# A minibinder against an RlpA-like double-psi beta-barrel protein

The binder covers a loop-rich, largely acidic surface on an RlpA-like protein double-psi beta-barrel domain-containing protein from Pentapetalae.

Target sequence: MKWSSVEAQTCNPSGKIRGKNAPPRQCNKENDSDCCVDGKLYPTYKCSPPVSSHTKATLTINSFEKGGDGGAPSECDNKYHPDNTHVVALSSGWFNNGGRCLNYITIYGNGKSVKAKVVDECDSTMGCDIDHDYQPPCPNNIVDASKAAWEALGVPESEWGGLDIYWSDA

Starting binder, 84 residues: SLLDLNLSEEELRALVDKGTWKLLQKRAHKIMQEVEDKNLNEEEFEKKMEEKKAYLRSLGQTEFEVAVFETMLRKRFREAMAAR

Structure prediction before any mutation:
């Protein structure tokens, strides 16, 4: 069976955002290296790479608890989620305007797998403003996972925060 | 009503907690993306807004928070129409 040309098509940026230095105390670099750099151009994306049975992504880490890194209730259900649950946020193209909300994905990494529920968007369409804590837009290929998902993959804590993985719809 | 106070977005932001504001403004942004992409008129905008208001209520947002959302969204739509 031949893959369609749509599935082979690269995902191009939808635009660019010029970074701004955060005003004092509006972007906390202590636990987050993601603050926008003044004058730097960040691509935005309305799409993500094509989904397959093993979609390549970068696994990042996020807390979905009240007071966590995201700072807001999860978009799918308007709730915070405990760090001990297997939950993820997906880049905007994979989030599909909520089309994957509350569905499960399987993450493959570190020789293991874990099933996690999609609860939020890693917004690749906006960033570098007060509403995004002056953080860059999310890249278009991110699975942003809870601590429990990292633990289930058996990744040593010293290595959390960035891992090449694959995922599939569950 | 909140609409009659003619508040700026900065003033509206101050009426709710930070997490709530981020959630509401993201949803307003998504609607405004559709308005711009499809060149929606006022009637089409009103329909989209009312559908989203009902959705927000189903998630447990208070009537006050829905009013903040509506006010923000209407201000953004007005600005977009003026820019056409």
């Amino acid at each position: 069976m031949k893959w369609s040309s749509v599935e082979a098509q690269t995902c191009n940026p939808s635009g660019k955002i010029r970074g701004k230095n955060a005003p004092p105390r509006q972007c906390n670099k202590e636990n987050d290296s993601d603050c926008c750099v003044d004058g730097k151009l960040y691509p935005t994306y309305k799409c993500s790479p094509p989904v397959s049975s093993h979609t390549k992504a970068t696994l990042t880490i996020n807390s979905f608890e009240k007071g966590g890194d995201g700072g807001a209730p999860s978009e799918c259900d308007n709730k915070y989620h405990p760090d001990n649950t297997h939950v993820v946020a997906l880049s905007s193209g994979w989030f599909n305007n909520g089309g994957r909300c509350l569905n499960y994905i399987t993450i493959y990494g570190n020789g293991k797998s874990v099933k996690a529920k999609v609860v939020d968007e890693c917004d690749s369409t906006m960033g570098c403003d007060i509403d995004h804590d002056y953080q860059p837009p999310c890249p278009n290929n991110i699975v942003d996972a809870s601590k429990a998902a990292w633990e289930a993959l058996g990744v040593p804590e010293s290595e959390w925060g960035g891992l090449d993985i694959y995922w599939s719809d569950a | 009503s909140l609409l009659d106070l003619n508040l700026s977005e900065e003033e509206l932001r101050a009426l709710v907690d930070k997490g709530t504001w981020k959630l509401l403004q993201k949803r307003a942004h998504k609607i405004m993306q559709e308005v711009e992409d499809k060149n929606l008129n006022e009637e089409e905008f009103e329909k989209k807004m009312e559908e989203k208001k009902a959705y927000l209520r189903s998630l447990g947002q208070t009537e006050f928070e829905v009013a903040v959302f509506e006010t923000m969204l209407r201000k953004r739509f007005r600005e977009a129409m003026a820019a056409r």

The binder's second helix lies across the target's G70–Y80 loop, strand residue E121 and a loop running from D123 to D133. All structures and binding outcomes here are computational estimates, and none has been measured.

Each mutant is built on, and compared with, the current lead, meaning the best design so far. Swaps always name binder residues, and the partners they contact belong to the target.

## The rim around target P73 and N78

Binder Q61, in the loop after helix 3, hydrogen-bonds to target N78. What does Q61H do?

Result: The modelled interface improves greatly, and this mutant becomes the current lead. H61 rests against N78 without the hydrogen bond, while binder L23 and K30 gain contacts with target E75. The ring may help seat the binder against this loop.

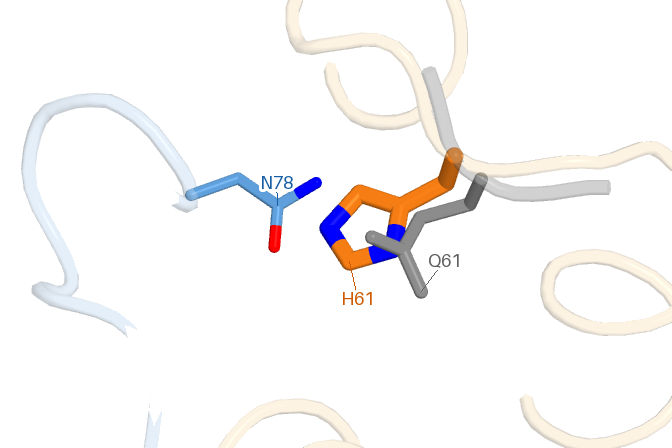
Q61H beside target N78, with the old side chain gray, the new one orange and target residues blue. Throughout, dashed lines are the polar contacts of just the one model drawn; the text goes by what most predictions agree on, which may be fewer bonds.

Binder R13 touches target I130 and pairs with D131, L23 lies against P73, E75 and N78, and R27 hydrogen-bonds to the E75 backbone. How does R13H/L23I/R27K fare?

Result: The calculation strongly disfavors it and yields no reliable binding arrangement. The swaps look mild, but isoleucine branches closer to the backbone than leucine, and both arginines lose reach. No single swap can be blamed.

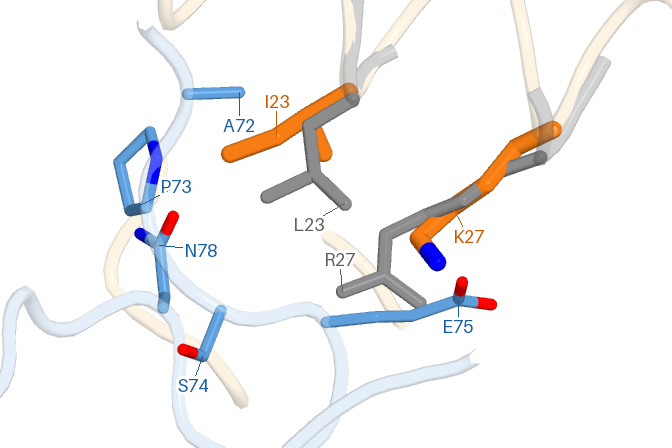
L23I and R27K near target P73, E75 and N78.

Binder G19, in helix 2, only grazes target G71, A72, P73 and Y80. What follows from G19N?

Result: It is predicted to destabilize the complex severely. N19 meets G71 and A72 and hydrogen-bonds to the G71 backbone and Y80, but binder L23 loses N78 and K30 loses E75. Glycine probably allows a close approach that a side chain obstructs.

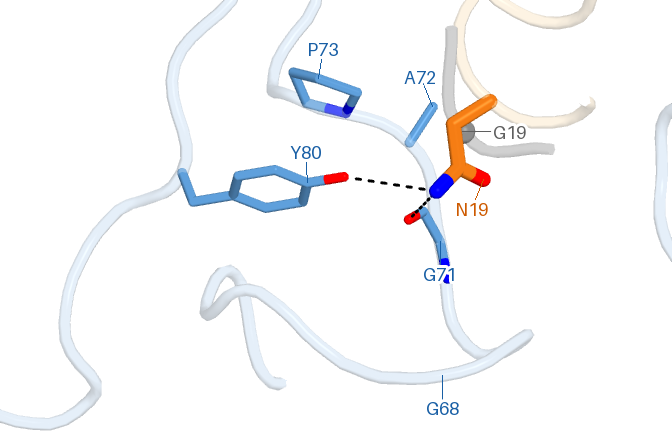
G19N beside target G71, A72, P73 and Y80.

## The acidic patch and its borders

Farther along helix 2, binder Q33 scarcely reaches target K46. Does Q33R change the picture?

Result: The modelled interface is essentially unchanged, and the current lead stays. R33 hydrogen-bonds to target T125, as binder H61 now does to N78. Such bonds may gain little over those the same groups make with water.

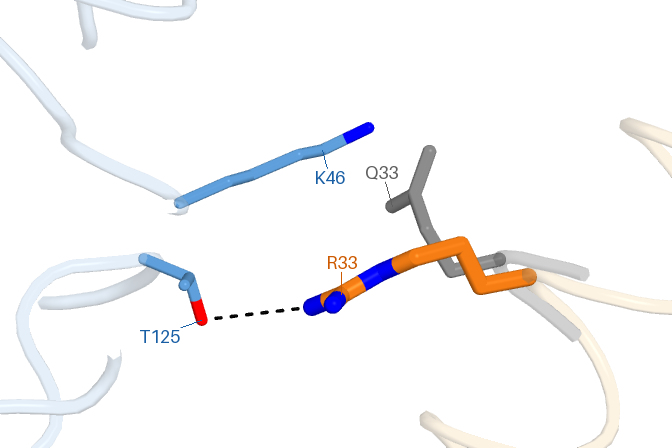
Q33R with target K46 and T125.

Binder R13 contacts target I130 and D131, and L23 covers P73, E75 and N78. L59, in helix 3, touches D77 and bonds to N78 through the backbone. What about R13E/L23A/L59A?

Result: The modelled interface deteriorates sharply, leaving the binder's placement uncertain. Alanines remove nonpolar surface, and glutamate could repel D131. Either effect may be responsible.

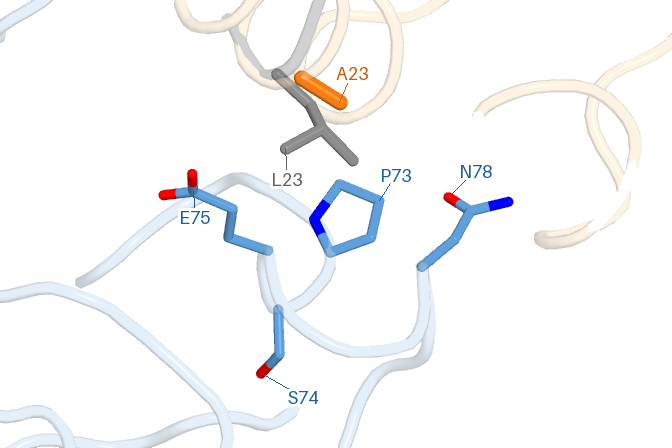
L23A near target P73, E75 and N78, with the mutant laid onto the earlier design's pose.

Binder K18 forms a salt bridge with target D133, Q25 leans on D131, and K30 bridges to E75 and E121. How is K18R/Q25Y/K30E judged?

Result: It is heavily disfavored by the calculation, with no dependable docking. Placing glutamate between target carboxylates is a plausible cause, though the other swaps may contribute.

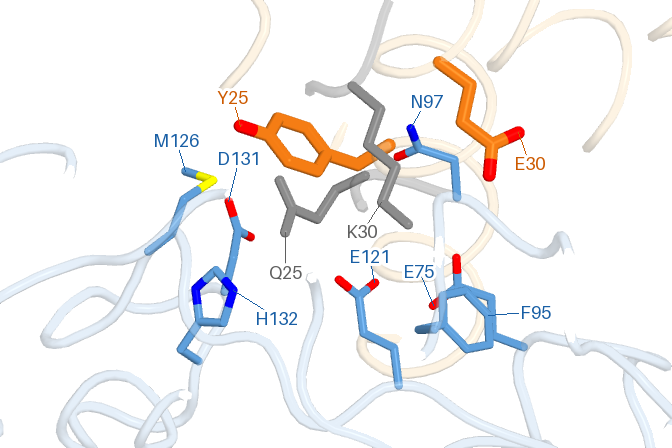
K30E and Q25Y with target E75, E121, M126 and D131.

Binder R13 pairs with target D131, K26 bridges to E75 and E121 while touching D123, and L59 sits by D77 and N78. What happens with R13E/K26E/L59E?

Result: A large destabilization is predicted, and no trustworthy complex emerges. Each new glutamate would face an acidic neighbor, which suggests repulsion without showing which position matters most.

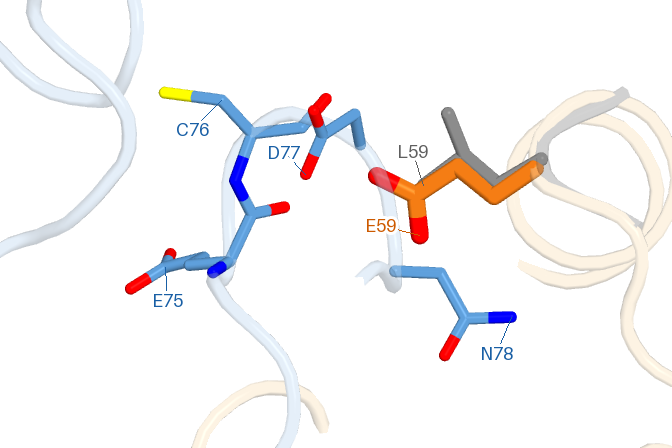
L59E near target D77 and N78, with the mutant laid onto the earlier design's pose.

Binder K30 makes salt bridges with target E75 and E121. What does K30R do on its own?

Result: The calculation finds no clear difference, so the swap is not kept. R30 retains E121 and adds a salt bridge to D123 and a hydrogen bond to T125, but gives up E75. The exchange appears to balance out.

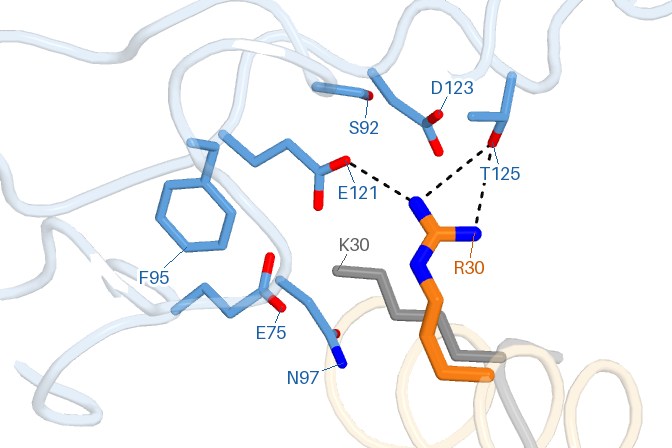
K30R among target E75, E121, D123 and T125.

Binder Q25 rests on target D131, R27 hydrogen-bonds to the E75 backbone, and Q33 lies just within reach of K46. How does Q25V/R27Y/Q33R compare?

Result: The modelled interface improves, and all three swaps enter the current lead. V25 stays against D131, while Y27 keeps the backbone bond and lays its side chain on E75. R33 pairs with E121 and hydrogen-bonds to N97 and T125.

Elsewhere, binder K26 gains a salt bridge to target D120 and H29 a hydrogen bond to D131, while R13, K18 and W21 lose polar links to D131 or D133. Q33R alone was neutral, so the gain probably needs at least one of the other swaps.

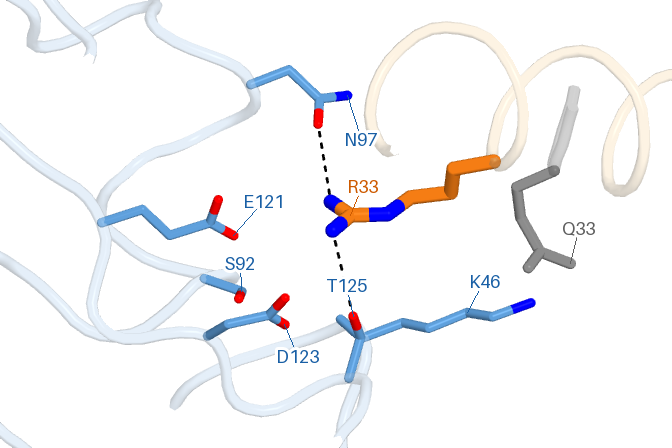
Q33R with target N97, E121 and T125.

## Helix 3 and the flanking loops

Binder Y55, in helix 3, has only glancing contact with target E75 and C76. What is the effect of Y55R?

Result: It is predicted to destabilize the complex greatly, and the binder has no well-defined placement. The sparse contacts do not explain this. The ring may support the binder's own helical packing.

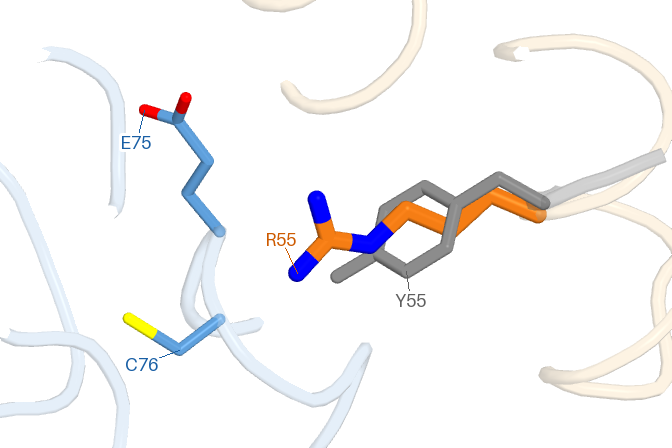
Y55R near target E75 and C76, with the mutant laid onto the earlier design's pose.

Binder K22 touches target A72 and forms a salt bridge with D133. How does K22R perform?

Result: The calculation disfavors it. R22 keeps D133 but leaves A72, while binder H29 loses D131 and R33 loses its hydrogen bond to T125. The broader arginine tip may nudge the helix out of position.

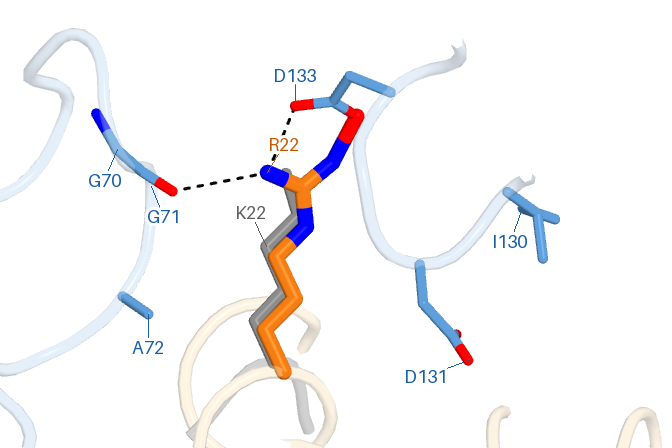
K22R near target A72 and D133.

Binder L23 covers target P73, E75 and N78, K30 pairs with E75 and E121 and touches F95, and loop residue G60 brushes N78. What comes of L23M/K30R/G60R?

Result: The modelled interface deteriorates badly. M23 keeps P73 and N78 but loses E75, R30 adds a hydrogen bond to N97, and R60 finds no lasting partner. A poorer fit at 23 or the loss of a flexible loop glycine could explain it, but this mutant cannot separate the causes.

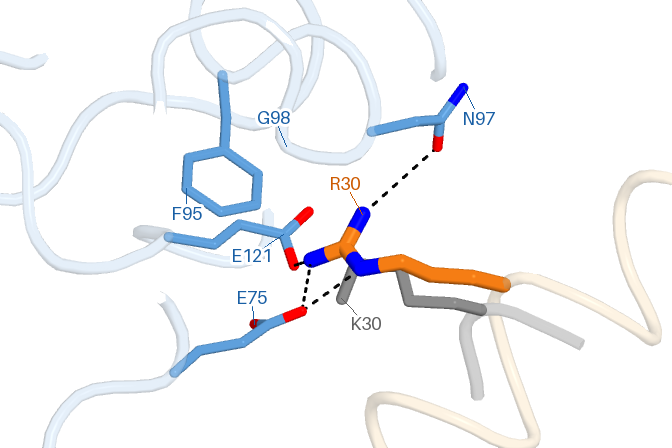
K30R with target E75, F95, N97 and E121.

## Around target E121 and T125

Binder R33 pairs with target E121, hydrogen-bonds to N97 and T125, and lies against T125. Target K46 is nearby. What does R33E do?

Result: The calculation strongly disfavors it. E33 forms a salt bridge with K46, but the binder shifts. Its K18 and W21 regain target D133 and D131, while L23 loses P73 and N78. Repulsion from E121 and D123 likely outweighs the new pairing.

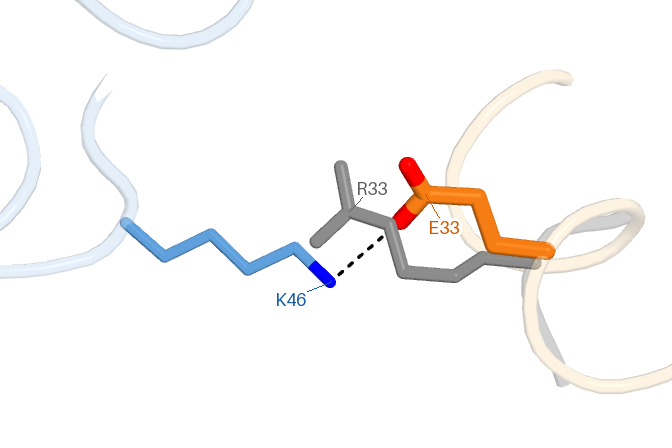
R33E and target K46, with the old binder laid onto the new pose.

Starting again from binder R33 and its links to target N97, E121 and T125, how does R33I fare?

Result: Predicted stability holds about level, and R33 is retained. I33 nestles against K46 and T125. Binder K18, W21 and K22 gain polar contacts, while H29 loses target D131. A positive charge at 33 therefore seems dispensable.

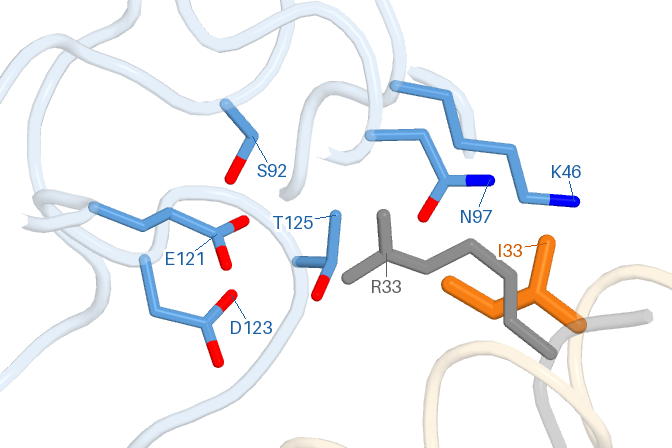
R33I with target K46, E121 and T125.

Binder K30 still bridges to target E75 and E121 and touches F95. What does K30R alone do now that V25, Y27 and R33 are present?

Result: It is predicted to stabilize the complex and joins the current lead. R30 keeps those partners and adds contact with N97, including a hydrogen bond. Earlier, the neutral K30R gave up E75, so its value seems to depend on its surroundings. The loss with L23M/K30R/G60R now points to L23M, G60R or both.

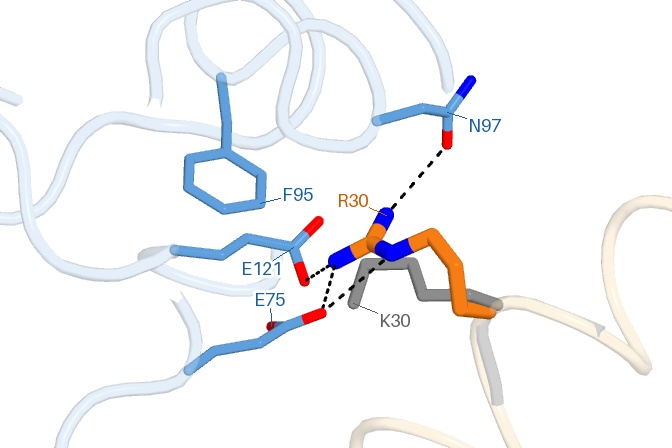
K30R among target E75, F95, N97 and E121.

## Along helix 2

Binder G19 skims the target's G71–P73 stretch and Y80, H29 touches M126 and hydrogen-bonds to D131, and D37 pairs with K46. How does G19L/H29K/D37Y compare?

Result: The modelled interface deteriorates steeply, with no credible docked arrangement. Crowding at 19 would agree with G19N, although losing the histidine ring or the D37 salt bridge may also matter.

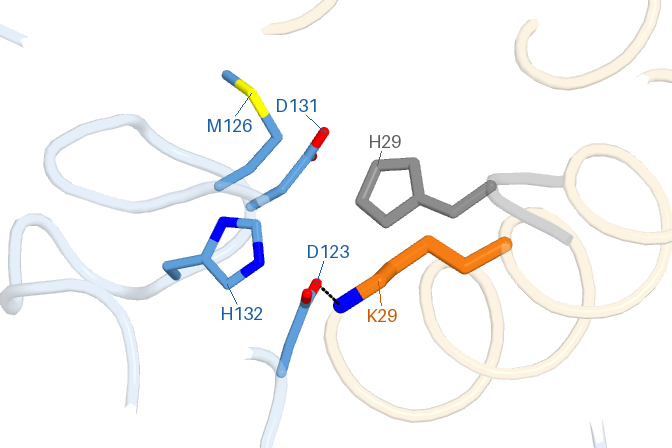
H29K near target M126 and D131.

Binder L23 sits against target P73, E75 and N78. What happens with L23Y?

Result: This swap is predicted to destabilize the complex drastically, leaving the binding mode unresolved. Tyrosine is probably too bulky here. Every mutant replacing L23 has fared poorly, suggesting a need for leucine's shape, though only this one isolates the position.

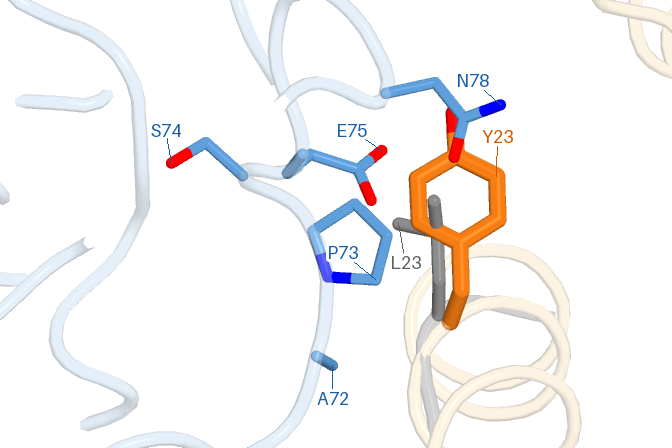
L23Y beside target P73, E75 and N78.

Binder R33 now bridges to target E121 and D123 and both touches and hydrogen-bonds to T125. What does R33L do?

Result: The swap is disfavored by the calculation. L33 keeps only nonpolar contact with T125, and small gains at binder R13, W21 and Y27 apparently do not compensate. Isoleucine also reached K46, which may explain its tolerance, but it was tested before R30 was present.

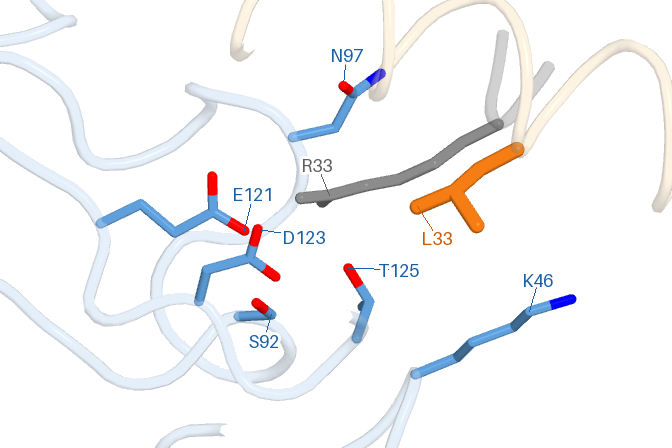
R33L with target E121, D123 and T125.

## The whole interface

The best design carries Q25V/R27Y/K30R/Q33R/Q61H. The calculation favors it far above the start and models its interface with confidence.

Final binder: SLLDLNLSEEELRALVDKGTWKLLVKYAHRIMREVEDKNLNEEEFEKKMEEKKAYLRSLGHTEFEVAVFETMLRKRFREAMAAR

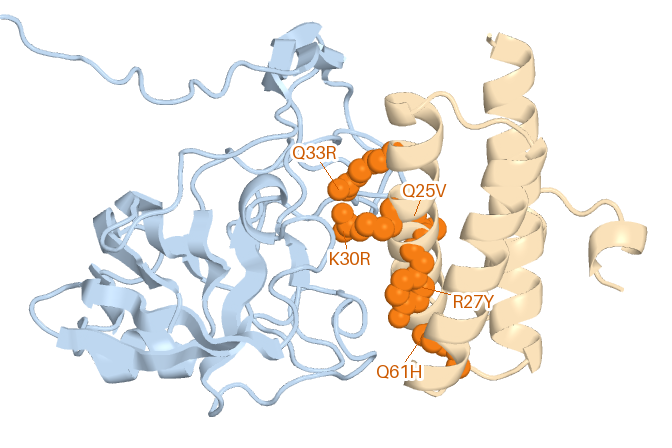
The final complex, with the target pale blue, the binder pale orange and side chains that differ from the start as orange spheres.

The predictions favor a binder whose second helix presents positive side chains to the target's acids: lysine at 22 for D133, lysine at 26 for D120, and arginine at 30 for E75, E121 and N97. Position 33 suits arginine reaching E121, D123 and T125, although isoleucine did about as well.

Close fit appears equally important. The calculations prefer glycine at binder position 19, leucine at 23 against target P73, E75 and N78, tyrosine at 55 by C76, and histidine at 61 against N78. Binder V25 and Y27 are supported only as part of a combined change. Binder H29, D37, L59 and R76 also contact the target, but were never tested alone.

The predictions argue against acidic side chains facing the target's carboxylates, added bulk at 19 or 23, and arginine at 22 or 55. A new hydrogen bond or salt bridge is not expected to help if making it pulls binder L23 away from the target's loop.